# Tuning a minibinder against a peptidase C39 domain

The starting design was an 89-residue minibinder, and its target was a peptidase C39 domain-containing protein from Chloroflexota.

Target sequence: MPLLPVSHHEQLQQSDCLAACAAMVLDYLGFPAEYDTLLSRLQVGEYGALIGNLRFLEKFGVKVLIARGEIETLRSCLARALPPIAFVDTNELSYWNAASYHAVVVIGIEGNRIFINDPAFADAPKKISVDEFMLAWIGLEQFYALIERADKE

Starting binder: DEELVEEVQEYLENMADKLSKVSPEDLQEKMKKLVEKLKEKFEDEEDISVDFDPEKGKVKVRLGEKILIFGASVKDGNIFFFLLLFLLL

Predicted structure:
Amino acid sequence: MPLLPVSHHEQLQQSDCLAACAAMVLDYLGFPAEYDTLLSRLQVGEYGALIGNLRFLEKFGVKVLIARGEIETLRSCLARALPPIAFVDTNELSYWNAASYHAVVVIGIEGNRIFINDPAFADAPKKISVDEFMLAWIGLEQFYALIERADKE
Amino acid sequence: DEELVEEVQEYLENMADKLSKVSPEDLQEKMKKLVEKLKEKFEDEEDISVDFDPEKGKVKVRLGEKILIFGASVKDGNIFFFLLLFLLL
């Protein structure tokens, strides 16, 4: 299964991971937004942003679901061509050299491998095992965010 | 509940600011003290539960259907902060 063509956006500050993930997803959905607008809309502070503020993005014509899931939940999102944002404990990620609570964009799952755009790094995607990802994701209660185009009636 | 969420969020942001001023060696002990004060400040609220994992430097505050997660940890001599609000619907 091909990876979703999500253009990578690197975060500018350690606290910006949510804004960078939102930028990647919105660009993918055809609603690109200026990064400074995203920082303001998400109310990104010095120490991060509230995930619930992703719902303020609905003014761009999207809808936002924040929920807990399983690996099959993420596979279903990808099968719908929707890249979920996952929240992870980087202490469980071997390519990180620091412990943090972080947001990444999931762009593909193939077999026992998962592909993510991690905005803390310039190189993308990161490829890790599903088991490694699950340990990191369990650390943040298996929360994910799904952003999709709002339907017209 | 929205005012309570904002009050807890403000406390957690202030906690992050205070933790940014301590050395990595003192982080866990300072965080433990600040979490104890958090529990005391909100002890009369029946809708709040506070869970602290000192080994991971993670504070989870449940507010009814909402969860706020704050983290402060040390790796390779650097302090890292994280604040999340998870809304359960």

All structures were computed models, and all binding outcomes were predictions drawn from them, not measurements.

The binder's fourth strand ran beside a target strand, with binder L85 making a backbone hydrogen bond to target I51. Binder F82 rested on target Y101 and H102, and binder F86 on target I51, F87, L140 and F143. Helix 1 met target Y47 and L50, while K60 on strand 2 formed a salt bridge with target E141.

Each variant was compared with the reference, the best design up to that point.

## E13N/F70Y

Given E13N/F70Y, the binder was predicted to bind about as before. Helix position 13 only grazed target Y47 with either side chain, and position 70 on strand 3 made no lasting contact. The pose shifted and binder R62 gained a salt bridge to target E141, but the starting design remained the reference.

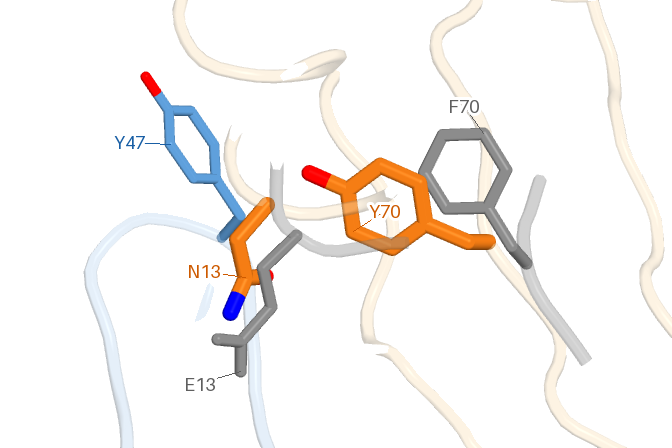
E13N/F70Y near target Y47, with old side chains gray, new ones orange and target residues blue. Only one of the repeated predictions is pictured each time, with dashes for its possible hydrogen bonds; the text follows the consensus of the predictions, so the two can differ.

## F82M/L85S

Against the reference, F82M/L85S left predicted binding roughly unchanged and was not kept. It replaced strand 4 side chains that had touched target Y101, H102 and L50. The variant could not be placed reliably on the target, so this was weak evidence that either was dispensable.

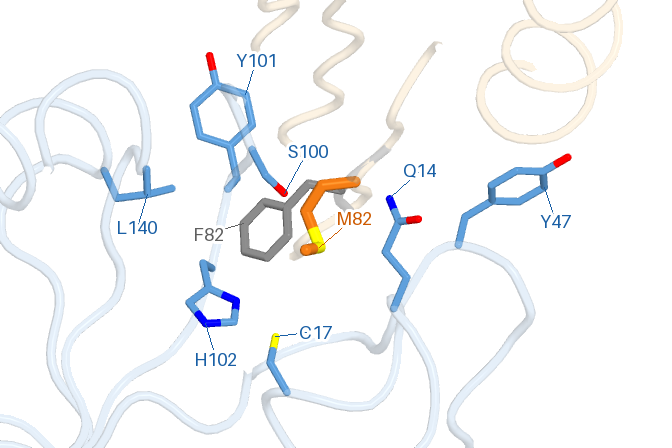
F82M with target residues including Q14, Y101 and H102.

## S20K/F80N

With S20K/F80N, modelled binding rose. On helix 1, S20 had hydrogen-bonded to target Y47; the longer, positive lysine lay against that ring and formed a salt bridge with target E46. On strand 4, N80 gave up most of phenylalanine's contact with target Q14. The new charge pair plausibly helped, but neither mutation was tested alone, and other contacts also changed. Both entered the reference.

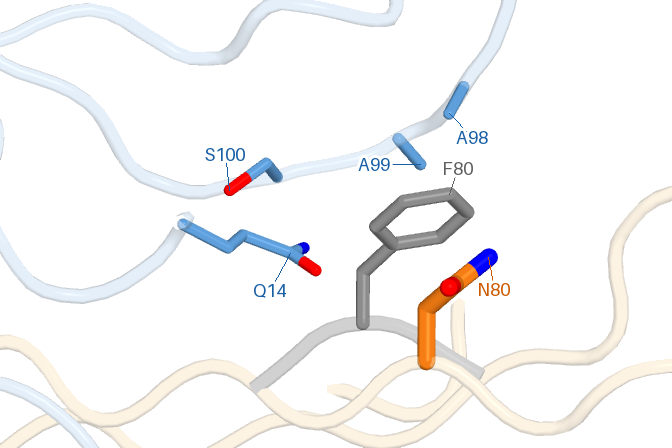
F80N beside target Q14, A98, A99 and S100.

## L89V

Predicted binding under L89V was preserved. Neither side chain at the binder's final loop position held a contact with the target, which probably explained the indifference. L89 stayed.

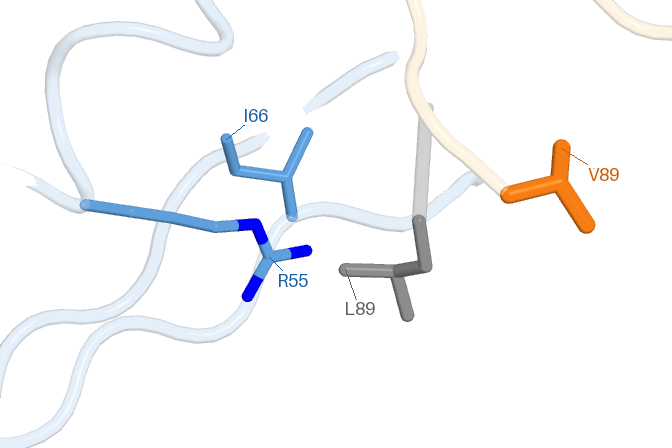
L89V with target R55 and I66.

## I69F

I69F came out ahead of the reference in predicted binding. On strand 3, isoleucine had touched target Y101, whereas phenylalanine also reached L140 and E141. The larger ring apparently spanned these neighboring surfaces and buried more of them. I69F was carried forward.

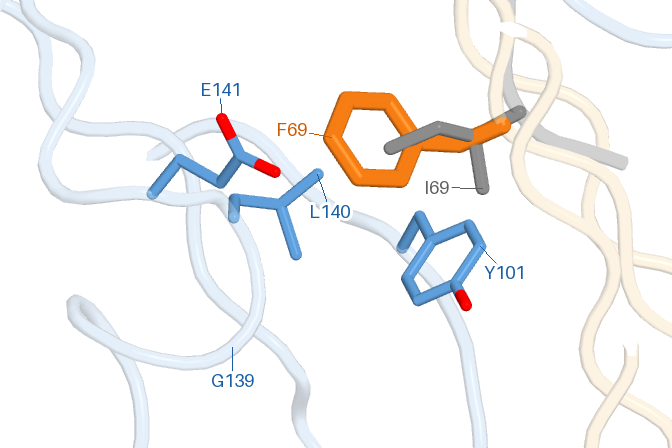
I69F among target Y101, G139, L140 and E141.

## F69M/L84N

Given F69M/L84N, the binder was expected to bind worse. Binder M69 lost the ring's contact with target E141. On strand 4, N84 exchanged leucine's packing against target Y101 for a hydrogen bond to its backbone. Burying an amide costs favorable interactions with water, which that bond may not have repaid, though either mutation could have caused the decline.

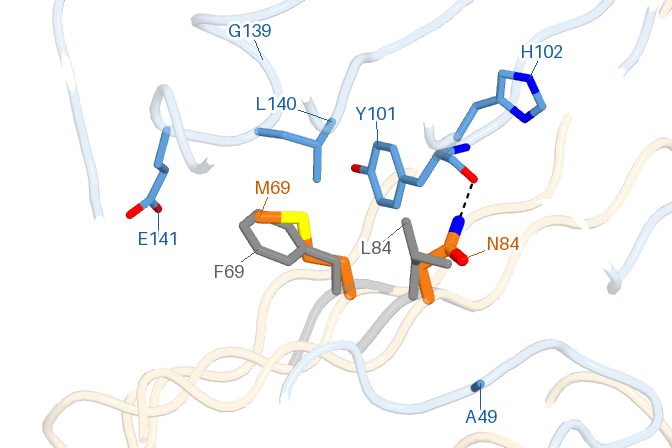
F69M/L84N with target residues including Y101, H102, L140 and E141.

## K58R

K58R was predicted to leave the binder no stronger or weaker. At this strand 2 position, both residues formed a salt bridge with target D89 and leaned on target Y101. Either long, positive side chain seemed sufficient, and K58 stayed.

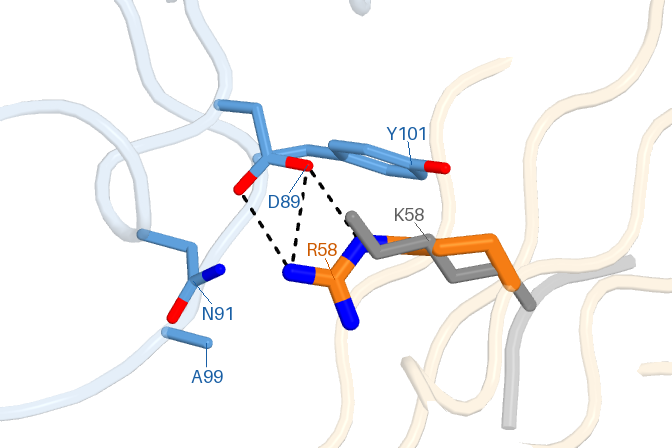
K58R near target D89, N91, A99 and Y101.

## R62L/L85W

With R62L/L85W, modelled binding dropped. On strand 2, L62 removed a possible repulsion from target R68 but also the salt bridge to target E141. Binder W85 touched target A49 and I51, where leucine had touched L50 and I51. The lost charge pair, a poor fit of the bulky indole, or both could have been responsible.

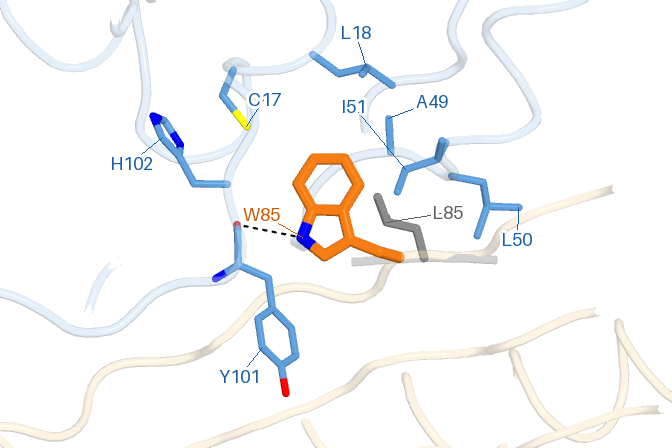
L85W with target residues including A49, L50 and I51.

## K58A/F70L

Predicted binding under K58A/F70L was impaired. Binder A58 still touched target Y101 but could not pair with target D89, and L70 lost a marginal contact with that tyrosine. Binder K56 took over the salt bridge, while contacts with target N97, A99 and E141 were lost elsewhere. The cost could not be assigned to charge alone.

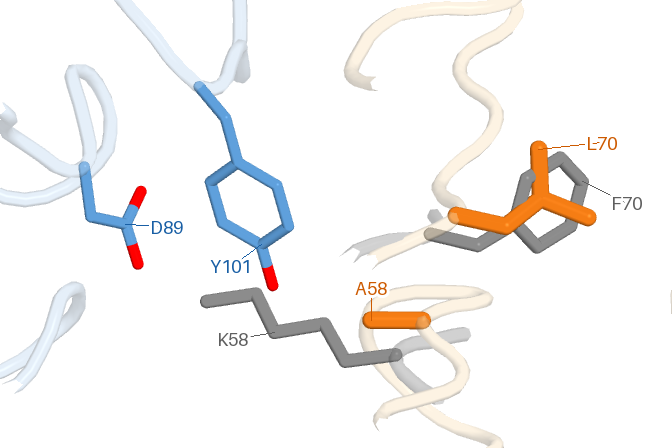
K58A/F70L beside target D89 and Y101.

## A16I/F69M

A16I/F69M fell behind the reference in predicted binding. Helix position 16 still lay against target Y47, but binder M69 again missed target E141, and binder I67 lost target F143. A second decline involving methionine suggested that the ring mattered, although F69M had a companion mutation both times.

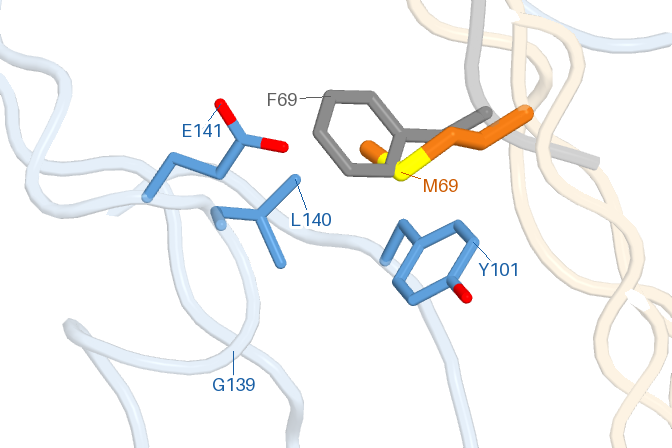
F69M among target Y101, G139, L140 and E141.

## A16M/K60A

Given A16M/K60A, the binder was predicted to bind less well. Binder M16, like alanine, touched only target Y47, while A60 lost the salt bridge to target E141. That loss was a plausible cause, but crowding at position 16 could not be excluded.

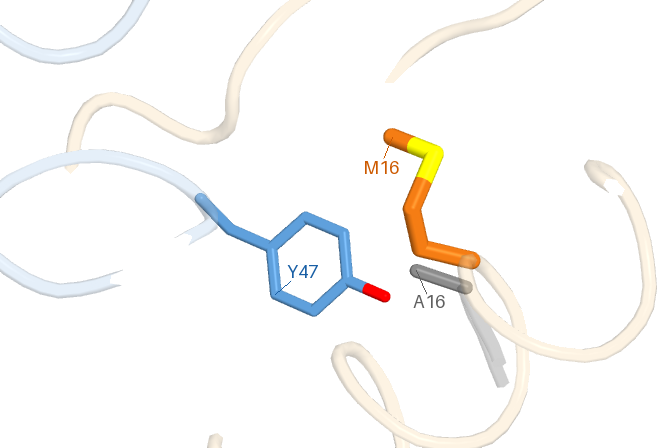
A16M beside target Y47.

## D17V

Against the reference, D17V was predicted to make a poorer binder. The helix 1 aspartate had sat near the like-charged target E46, yet it also hydrogen-bonded to target Y47. Valine merely brushed that tyrosine. The hydrogen bond was apparently worth more than relief from the repulsion, and the reference remained S20K/I69F/F80N.

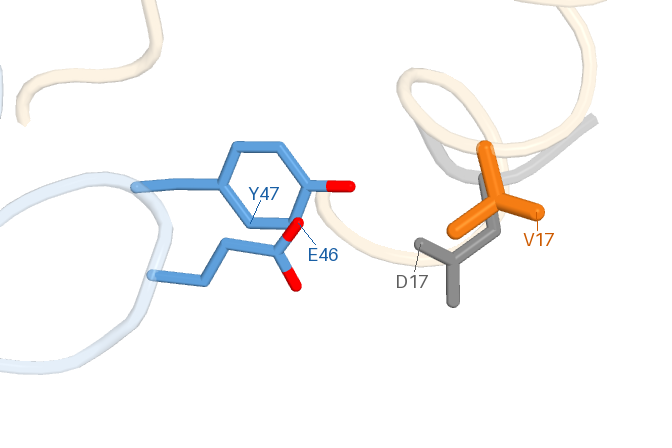
D17V near target E46 and Y47.

## G71L/L84F

With G71L/L84F, modelled binding rose sharply. On strand 3, glycine had scarcely reached target Y101, whereas leucine covered A99, S100 and Y101. Binder position 84 expanded from touching target Y101 to also contacting I51, F87, H102 and L140. Both larger side chains probably filled space left open at the interface, although their contributions were not separated. Both joined the reference.

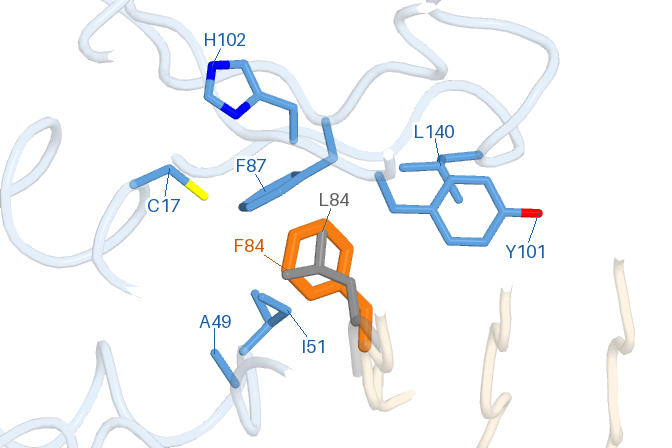
L84F with target residues including I51, F87, Y101, H102 and L140.

## F82N

Predicted binding under F82N was weakened. The binder's ring had rested against target Q14, S100 and Y101; asparagine instead hydrogen-bonded to the backbone of target A99. Binder L83 also lost its backbone bond to target A49, and binder F84 its contact with target F87. Nonpolar bulk here seemed to help seat the strand, so F82 stayed.

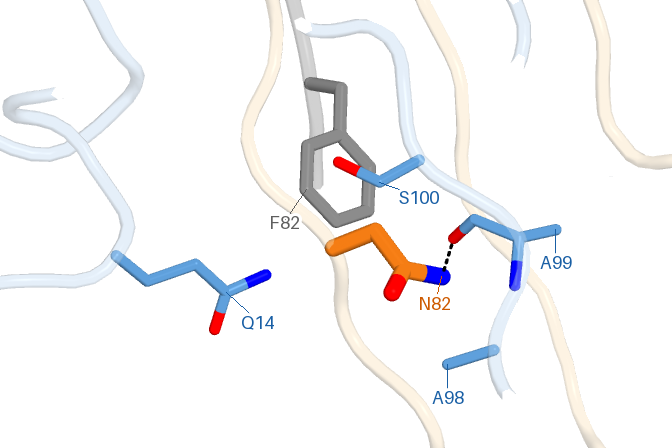
F82N near target Q14, A98, A99 and S100, with the old binder laid onto the new pose.

## L85I/L88D

L85I/L88D surpassed the reference in predicted binding and was kept. Binder I85 retained the backbone bonds to target A49 and I51 and the packing against L50. In the terminal loop, D88 gave up leucine's contact with target F143. These contacts did not explain the gain, although isoleucine's preference for strands may have contributed.

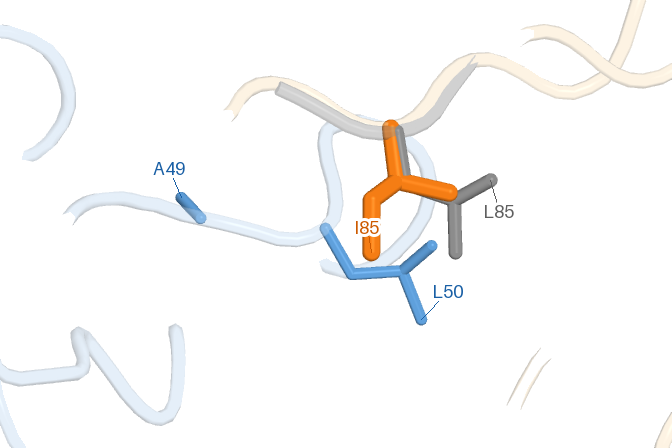
L85I beside target A49 and L50.

## The final design

The best design carried S20K/I69F/G71L/F80N/L84F/L85I/L88D. It was predicted to bind far better than the start, with a confidently modelled interface.

Final binder: DEELVEEVQEYLENMADKLKKVSPEDLQEKMKKLVEKLKEKFEDEEDISVDFDPEKGKVKVRLGEKILFFLASVKDGNINFFLFIFLDL

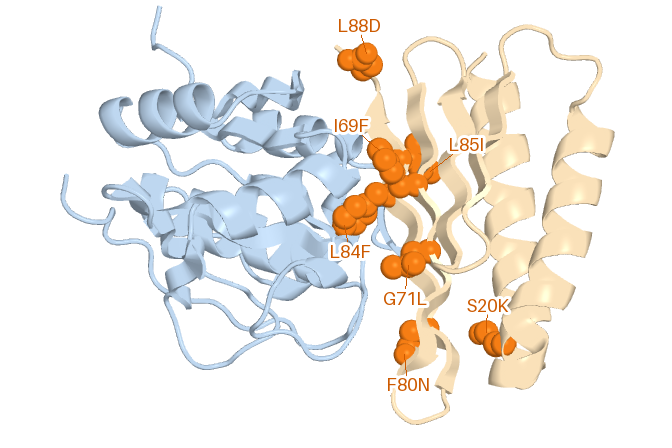
The final complex, with the target pale blue, the binder pale orange and side chains that differ from the start as orange spheres.

## What this target wanted

The predictions favored a binder strand paired through the backbones of positions 83 and 85 with target Y47, A49 and I51. Large nonpolar side chains surrounded this pairing: binder F69, L71, F82 and F84 gathered around target Y101, while binder F84 and F86 covered target I51 and F87. Single mutations supported F69 and F82 directly, whereas L71 and F84 were supported only together, as were I85 and D88.

Around this core, the favored designs placed positive binder residues opposite target acids: K20 at E46, lysine or arginine 58 at D89, and K60 and R62 at E141. Against target Y47, they kept the binder's small A16 and hydrogen-bonding D17.

The predictions argued most directly against asparagine at binder position 82 and valine at 17. Paired mutations also cautioned against a polar residue at 84, tryptophan at 85, methionine at 69, extra bulk at 16, and removing the positive charges from strand 2.